# Reshaping a Minibinder Interface with RsfS

The starting design was an 85-residue helical minibinder that laid its first two helices against the ribosomal silencing factor RsfS.

Target sequence: MQGQALQDFVIDKVDDLKAQDIVALNVQGKSSITDYMVICTGTSTRHVASIADHVVQSSRAAGLIPLGVEGESAADWVVVDLGDVMVHVMQEESRQLYELEKLWG

Starting binder sequence: LKEQTKVAREELKKLKKMLREYFENGGDPKRRPPFKVLVKIGQKVIKKFKEFIELTEDEDEKKRLRKELKQNKKEFKEFDEKLNQ

Modelled complex:
């Protein structure tokens, strides 16, 4: 599972746990390290952690081992690197970095 | 290859801008974990930039790009050090 199909999979998984303000970006030609991004908001550190974990566990179950996960301990912004897709799960305060969408949007 | 190098350069520029703004605004310790994530992303881009340099055939361009790489490595190392204090 790769490319846009992986992005669609991620969107479904963050939506499963009611992630808010889901933004899907095609960053081909805009990023040197990934092809697609999914940015979404969790309502608490626990919610952010839960969304990120759901993505990680669902990805593993589908046969795709995440290349990395960053920010889990604080859980105000967690990044899951799936290669073709980078997933950003953020609390609203961290999401105030609207610049992520403008940087790659 | 030149297009890919340009993309990586612009990515680094944007990430540096975000990190500099954080420190210029006082470097709020409560927000430090998110900016550590940005440093990690920047380090991934630097690694990719290095790969593009090795594929560059023009030696003069290689030398220029290596100077650019060295400056970026220094800047992200400084950001990382500040965030880990």
């Amino acid at each position: 599972m790769q490319g846009q199909a992986l992005q669609d999979f991620v969107i479904d998984k963050v939506d499963d746990l009611k992630a808010q303000d889901i933004v899907a970006l095609n960053v081909q030609g805009k990023s040197s390290i990934t092809d697609y991004m999914v940015i979404c908001t969790g309502t608490s550190t626990r919610h952010v952690a839960s969304i990120a974990d759901h993505v990680v566990q669902s990805s593993r179950a589908a046969g795709l081992i995440p290349l990395g996960v960053e920010g889990e301990s604080a859980a105000d912004w967690v990044v899951v690197d799936l290669g073709d897709v980078m997933v950003h799960v953020m609390q609203e305060e961290s999401r105030q970095l609207y610049e992520l969408e403008k940087l790659w949007g | 290859l030149k297009e890919q190098t340009k993309v990586a350069r612009e990515e680094l520029k944007k990430l540096k801008k975000m990190l500099r703004e954080y420190f210029e605004n006082g470097g709020d310790p409560k927000r430090r974990p998110p900016f550590k994530v940005l440093v990690k992303i920047g380090q991934k881009v630097i690694k990719k930039f290095k790969e593009f340099i090795e594929l560059t055939e023009d030696e003069d361009e290689k030398k220029r790009l290596r100077k650019e790489l060295k400056q970026n490595k220094k800047e992200f190392k400084e950001f990382d050090e500040k965030l880990n204090q």

On binder helix 1, Val7 rested on the target loop from Gly29 to Ser31, and Glu11 hydrogen-bonded to target Ser31, Ser32 and Trp104. Binder Lys14 and Met18 met target Leu103. On helix 2, Pro34, Val37 and Leu38 gathered around target Trp77. Farther along, binder Lys44 and Val45 lay against target Ile33, with the lysine also forming a salt bridge to target Asp81.

All structures and binding outcomes described here were computed, not measured. Each variant was built from and compared with the best design so far, called the reference.

## 1. E21M and V37I

With E21M in helix 1 and V37I in helix 2, predicted affinity was essentially unchanged. Position 21 had no stable contact with either side chain. Binder Ile37 kept valine's contacts with target Trp77 and Val79 but left Glu70, which formed a salt bridge with binder Lys40. Some packing was lost elsewhere, and neither substitution was kept.

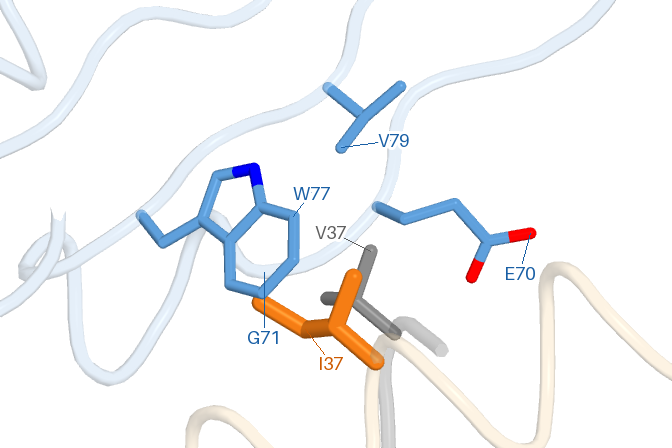
V37I is shown with target Glu70, Gly71, Trp77 and Val79, with the old side chain gray, the new one orange and target residues blue. In every panel, a dashed line is a polar contact in that particular model; only those that persist from model to model count as bonds in the text.

## 2. V7I

The helix 1 substitution V7I scored level with the reference and was set aside. The extra carbon extended packing along the target loop to Ser32, while binder Glu11 stopped packing against target Trp104. The gain and loss may have cancelled.

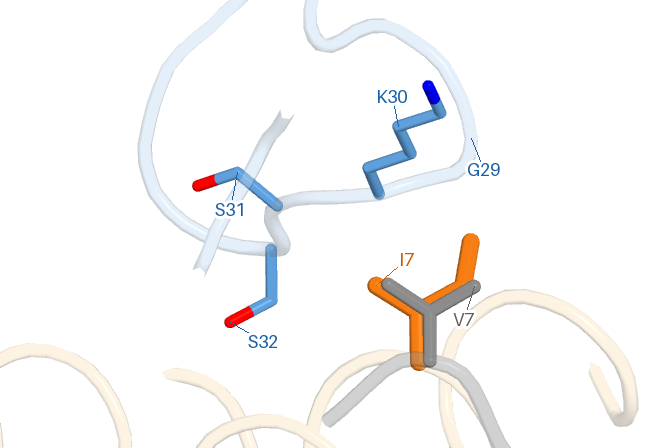
V7I is shown beside target Gly29, Lys30, Ser31 and Ser32.

## 3. R31K

R31K, in the loop before helix 2, left predicted affinity about the same and was not retained. Arginine had only grazed target Glu93, and lysine merely brushed Glu93, Leu97 and Tyr98. With the charge preserved and neither side chain firmly engaged, there was probably little to lose.

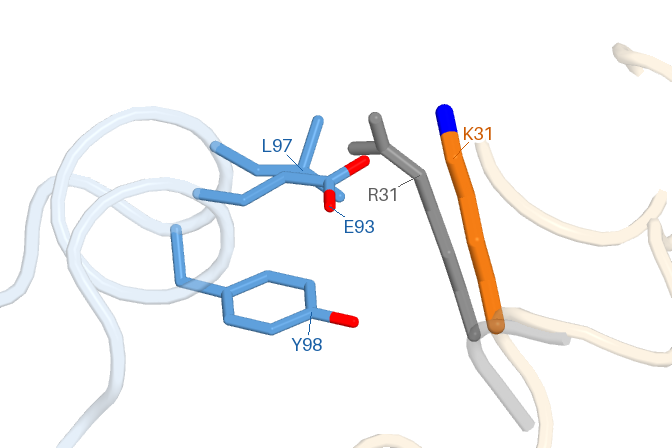
R31K is shown with target Glu93, Leu97 and Tyr98.

## 4. I41V and V45N

Predicted affinity fell when I41V and V45N were combined in helix 2, so the reference stood. Binder Ile41 had lightly touched target Ile33, Met86 and His88, and binder Val45 had rested on Ile33. The variant could not be placed reliably. Shortening one side chain and making the other polar plausibly weakened the hydrophobic cover over Ile33.

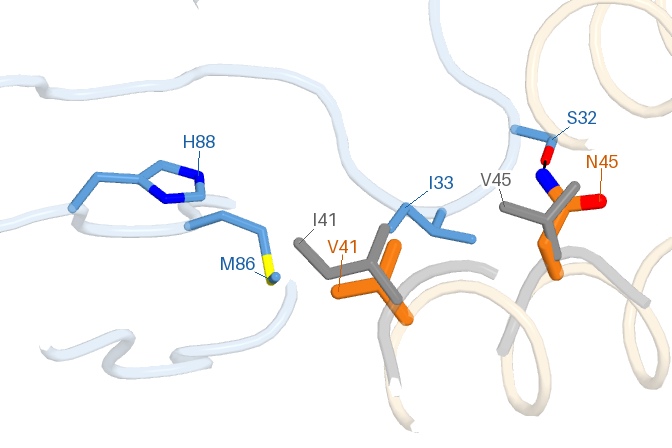
I41V and V45N are shown with target Ser32, Ile33, Met86 and His88.

## 5. V45Y

V45Y alone scored far below the reference and was discarded. The binder's compact valine had fitted against target Ile33, whereas the tyrosine variant yielded no dependable model of the complex. A large aromatic ring probably needed more room than this site offered.

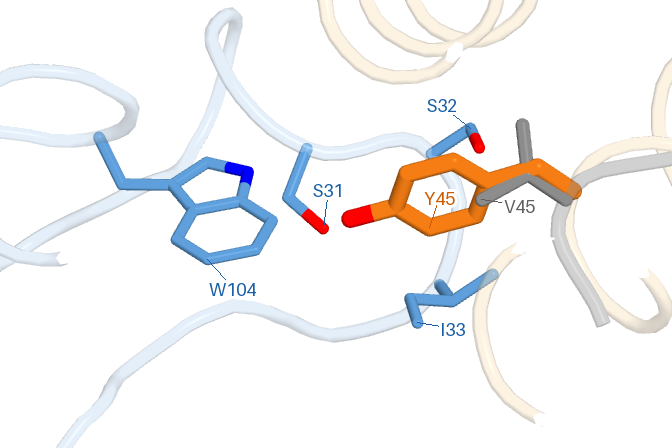
V45Y is laid onto the earlier design's pose beside target Ser31, Ser32, Ile33 and Trp104.

## 6. V7E, A8Q and K44H

The variant carrying V7E and A8Q in helix 1 and K44H in helix 2 was predicted to bind much worse and was dropped. Its placement was uncertain, leaving only the old contacts as clues. V7E put a charge where valine had met the target loop, A8Q added bulk near target Ser32, and the shorter, mostly neutral histidine was unlikely to preserve the salt bridge to target Asp81. Any of these could have contributed.

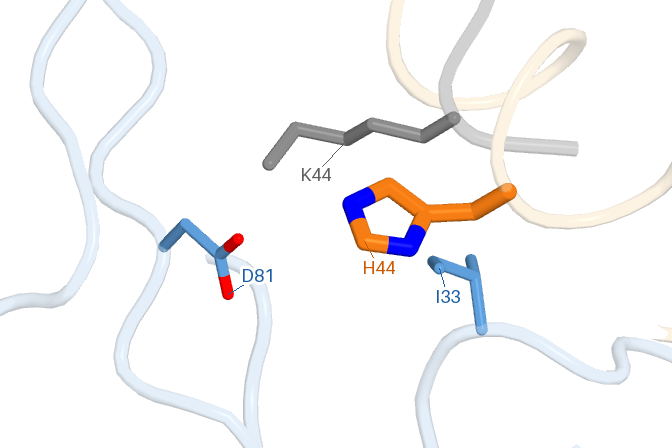
K44H is shown with target Ile33 and Asp81.

## 7. P34D

Predicted affinity rose sharply with P34D, near the start of helix 2, and this variant became the reference. Proline had lain against target Asp76 and Trp77. Aspartate kept the Trp77 contact, packed against target Tyr98 and hydrogen-bonded to Ser94 and Tyr98. Binder Arg31 also gained a hydrogen bond to Ser94, and binder Ile41 reached Trp77.

A carboxylate can accept hydrogen bonds from hydroxyl groups, which proline's ring cannot. These new interactions apparently outweighed the cost of approaching the negative charge of target Asp76.

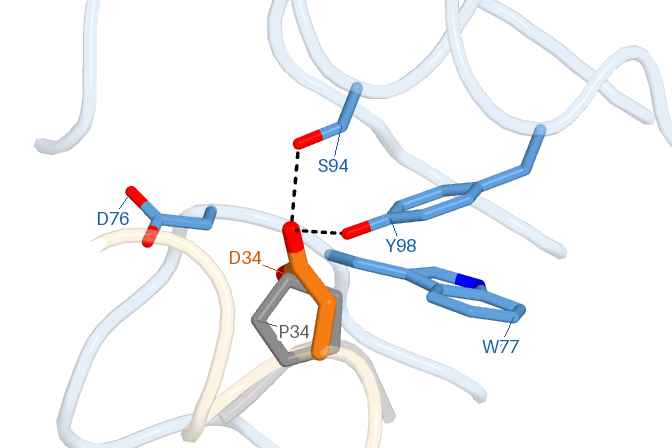
P34D is shown with target Asp76, Trp77, Ser94 and Tyr98.

## 8. D34P and F35E

Pairing the reversal D34P with the neighbouring F35E was predicted to destabilize the complex, so Asp34 and Phe35 stayed in the binder. Proline still touched target Trp77 and Tyr98, but aspartate's hydrogen bonds vanished, as did the bond from binder Arg31 to target Ser94. Binder Glu35 replaced phenylalanine's packing on Tyr98 with a hydrogen bond, which seemingly did not make up the loss.

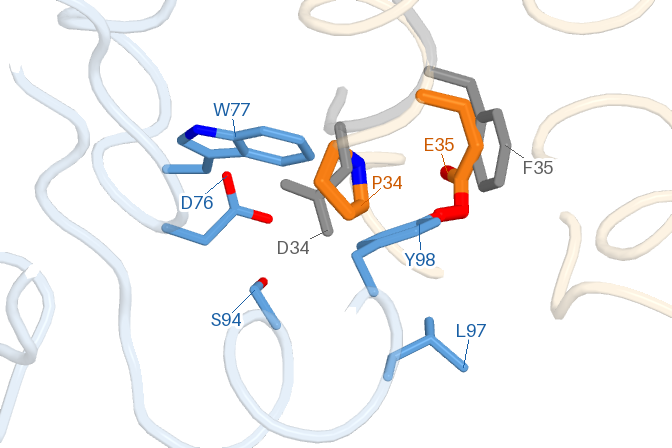
D34P and F35E are shown with target Asp76, Trp77, Ser94, Leu97 and Tyr98.

## 9. L15Y

L15Y in helix 1 was predicted to bind about as well as the reference and was not adopted. Leucine had skimmed target Leu103, and tyrosine found no lasting partner. Binder Glu11 lost its hydrogen bond to target Trp104 and binder Met18 left Leu103; the contacts did not explain why this cost so little.

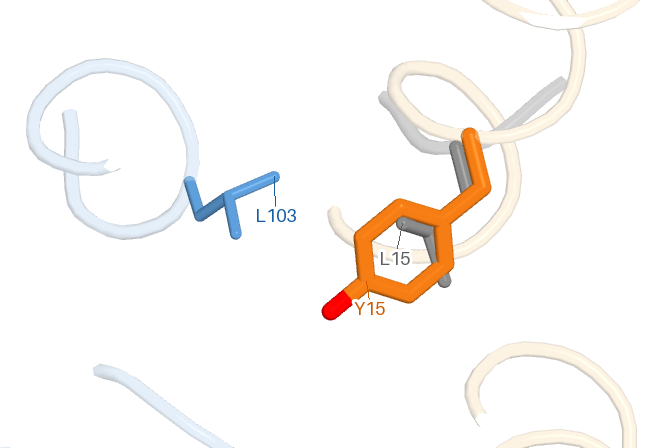
L15Y is shown near target Leu103.

## 10. E11D, F35Y and I41V

Together, E11D, F35Y and I41V scored far below the reference and were rejected. On helix 1, the shorter Asp11 still hydrogen-bonded to target Ser32 and Trp104 but lost the bond to Ser31 and the packing against both serines. On helix 2, Tyr35 met target Tyr98 as phenylalanine had, while Val41 gave up contacts with target Trp77 and Trp104 and only grazed Ile33. Reduced reach at positions 11 and 41 was a plausible cause, though neither was isolated.

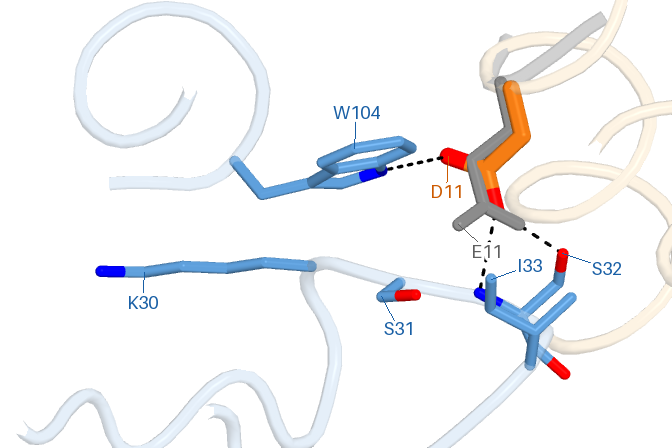
E11D is shown with target Lys30, Ser31, Ser32, Ile33 and Trp104.

## 11. E11S, R31T and K48N

Predicted affinity fell steeply with E11S, R31T and K48N, and none was kept. No trustworthy pose emerged. In the reference, binder Glu11 had bonded to target Ser31, Ser32 and Trp104, binder Arg31 had engaged target Glu93, Ser94 and Leu97, and Lys48 on helix 2 had lain across target Ser32 and Ile33. The replacements were polar but perhaps too short to span those distances.

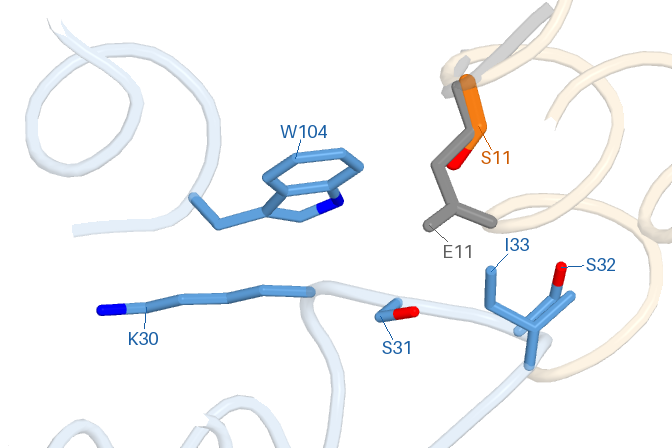
E11S is laid onto the earlier design's pose beside target Lys30 to Ile33 and Trp104.

## 12. F35N and V37I

The helix 2 pair F35N and V37I was predicted to bind better, giving a new reference. Binder Asn35 hydrogen-bonded to target Tyr98 in place of the former aromatic packing. Binder Leu38 now packed against that tyrosine, while binder Asp34 lost its bond to it. Ile37 stayed on target Trp77 but left Val79. Because V37I had accompanied no gain in variant 1, the rearrangement around Tyr98 seemed the likelier cause, although F35N was never tested alone.

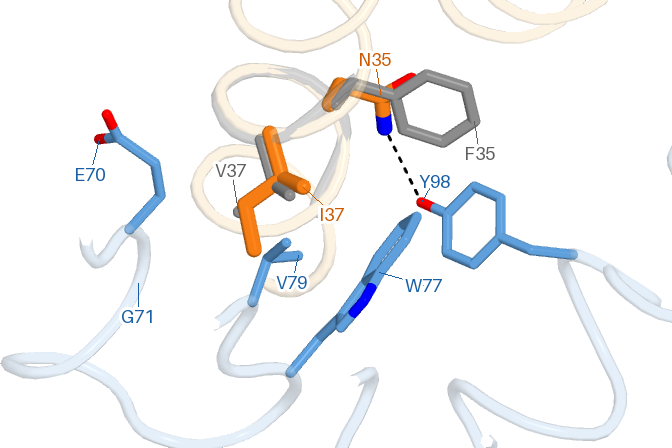
V37I and F35N are shown with target Glu70, Gly71, Trp77, Val79 and Tyr98.

## 13. I41V, K44I and K48I

I41V, K44I and K48I, all on helix 2, were predicted to destabilize the complex greatly and were abandoned. The variant had no reliable bound structure. Previously, binder Ile41 had touched target Trp77, Lys44 had met target Ile33 and Asp81, and Lys48 had rested on target Ser32. Isoleucine offers neither lysine's flexible reach nor its charge, so losing the Asp81 salt bridge may have been part of the cost.

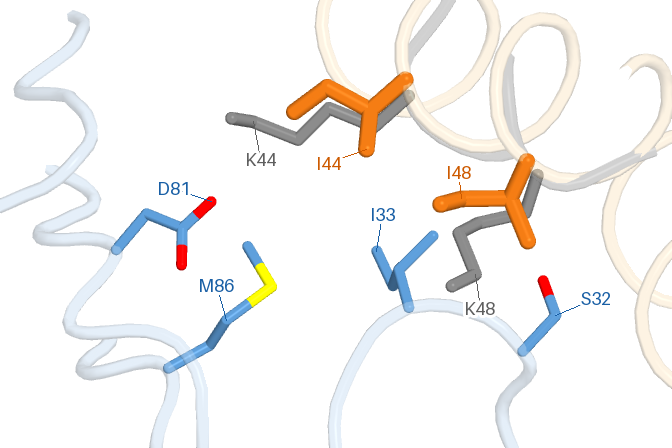
K44I and K48I are laid onto the earlier design's pose beside target Ser32, Ile33, Asp81 and Met86.

## 14. E11Q, K14M and L38I

The combination of E11Q and K14M in helix 1 with L38I in helix 2 scored far below the reference, which remained in place. The variant could not be positioned with confidence, but each substitution altered something in use. Glutamine removed the charge facing target Ser31, Ser32 and Trp104. Methionine could not donate lysine's hydrogen bond to the backbone of target Leu103, and isoleucine changed the shape presented to target Trp77 and Tyr98. Their separate effects were unresolved.

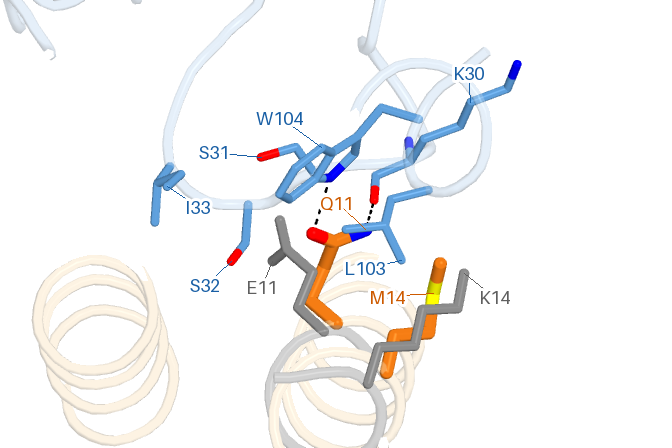
E11Q and K14M are shown with target Lys30 to Ile33, Leu103 and Trp104.

## 15. R31K

When R31K was made in the current reference, predicted affinity fell, so arginine was retained. By now binder Arg31 hydrogen-bonded to target Ser94 and lay against Leu97, whereas lysine held no lasting contact. Binder Arg32 took over those partners and paired with target Glu93, but binder Pro33 lost target Ala74. The contrast with variant 3 suggested that arginine mattered once it had become part of the interface.

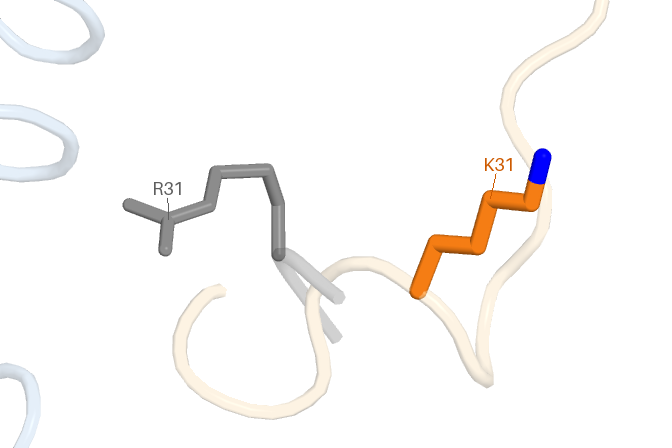
R31K is shown with the old binder laid onto the new pose and no target residue close enough to draw.

## 16. I37M

I37M in helix 2 was predicted to bind worse and was not carried forward. Methionine reached target Glu70 and Val79 as well as Trp77, and binder Lys40 gained a salt bridge to Glu70, although binder Pro33 left target Ala74. These contacts did not readily explain the decline. Holding a flexible methionine still may have cost more than its extra packing returned.

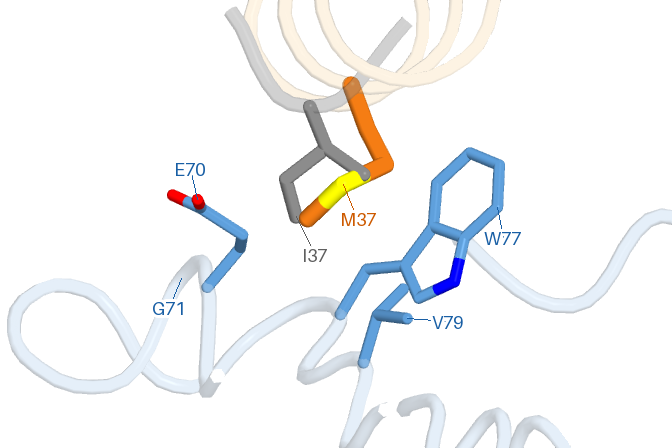
I37M is shown with target Glu70, Gly71, Trp77 and Val79.

## 17. K30N, P33S and L55E

The variant with K30N, P33S and L55E scored above the reference and replaced it. In the binder loop, Lys30 had brushed target Asp76 and Glu93, and asparagine brushed only Asp76. On helix 2, Ser33 traded proline's packing on target Ala74 for glancing contacts with Gly71, Ala74 and Asp76, while position 55 remained without a stable partner. Binder Ile37 gained packing against target Val79. The helix may have settled differently, but the contacts pointed to no single substitution.

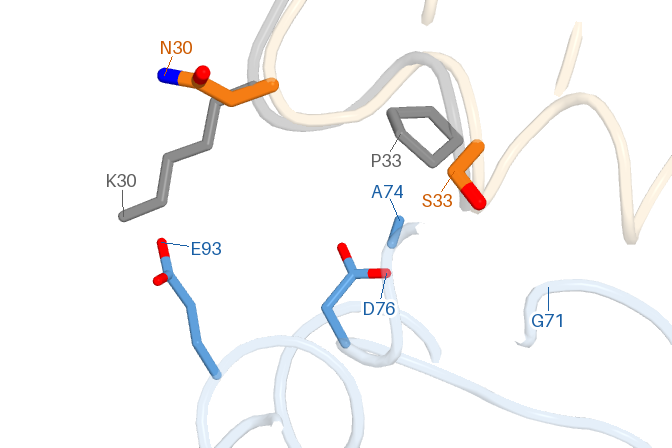
P33S and K30N are shown with target Gly71, Ala74, Asp76 and Glu93.

## 18. R31K, D34L and I37F

With R31K, D34L and I37F, predicted affinity fell sharply, and the reference was kept. The binder shifted on the target. Its Lys31 lost arginine's salt bridges to target Asp76 and Glu93 and sat near the like-charged Arg95. Binder Leu34 touched target Trp77 and Glu99 but could not make the hydrogen bonds to Ser94 and Tyr98 seen in the reference. Binder Phe37 kept target Trp77 and Val79 and spread to His88, Leu100 and Trp104, while binder Asn35 lost its bond to Tyr98. Broader hydrophobic contact apparently could not replace the polar network.

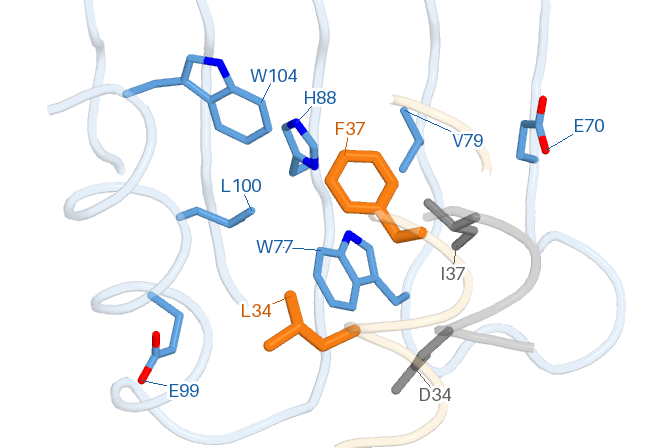
I37F and D34L are shown with target Glu70, Trp77, Val79, His88, Glu99, Leu100 and Trp104.

## The final design

Variant 17 was the best overall and was predicted to bind far better than the starting design. It carried K30N, P33S, P34D, F35N, V37I and L55E, and its interface was modelled with confidence.

Final binder sequence: LKEQTKVAREELKKLKKMLREYFENGGDPNRRSDNKILVKIGQKVIKKFKEFIEETEDEDEKKRLRKELKQNKKEFKEFDEKLNQ

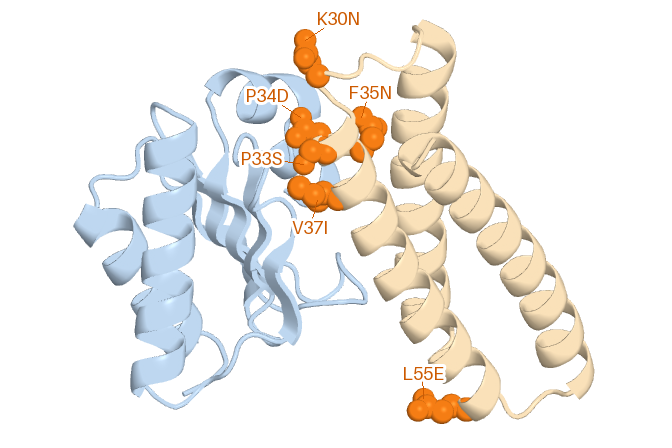
The final complex is shown with the target pale blue, the binder pale orange and the side chains that differ from the start as orange spheres.

## What RsfS wants from a binder

The predictions favored a polar network around the start of helix 2. Binder Asp34, bonding to target Ser94 and Tyr98, had the clearest support. Alongside it, arginine was preferred to lysine at position 31, facing target Asp76, Glu93 and Ser94, and binder Asn35 offered Tyr98 another partner. Next to this network, medium-sized aliphatic side chains suited the target's hydrophobic surface, with binder Ile37, Leu38 and Ile41 together covering target Trp77, Val79, Tyr98 and Trp104.

Around the target loop from Gly29 to Ile33, the predictions favored keeping the original binder residues: a small aliphatic side chain at 7, glutamate at 11, compact valine at 45, and lysines at 44 and 48, the former paired with target Asp81. Binder Lys14 supplied a hydrogen bond to target Leu103. Much of this evidence came from combined substitutions and was therefore less specific.

The single changes to avoid were tyrosine at 45, methionine at 37 and lysine in place of an engaged Arg31. The predictions also disfavored every combination that replaced binder Glu11 or Lys44, shortened Ile41, or exchanged Asp34 for a nonpolar residue.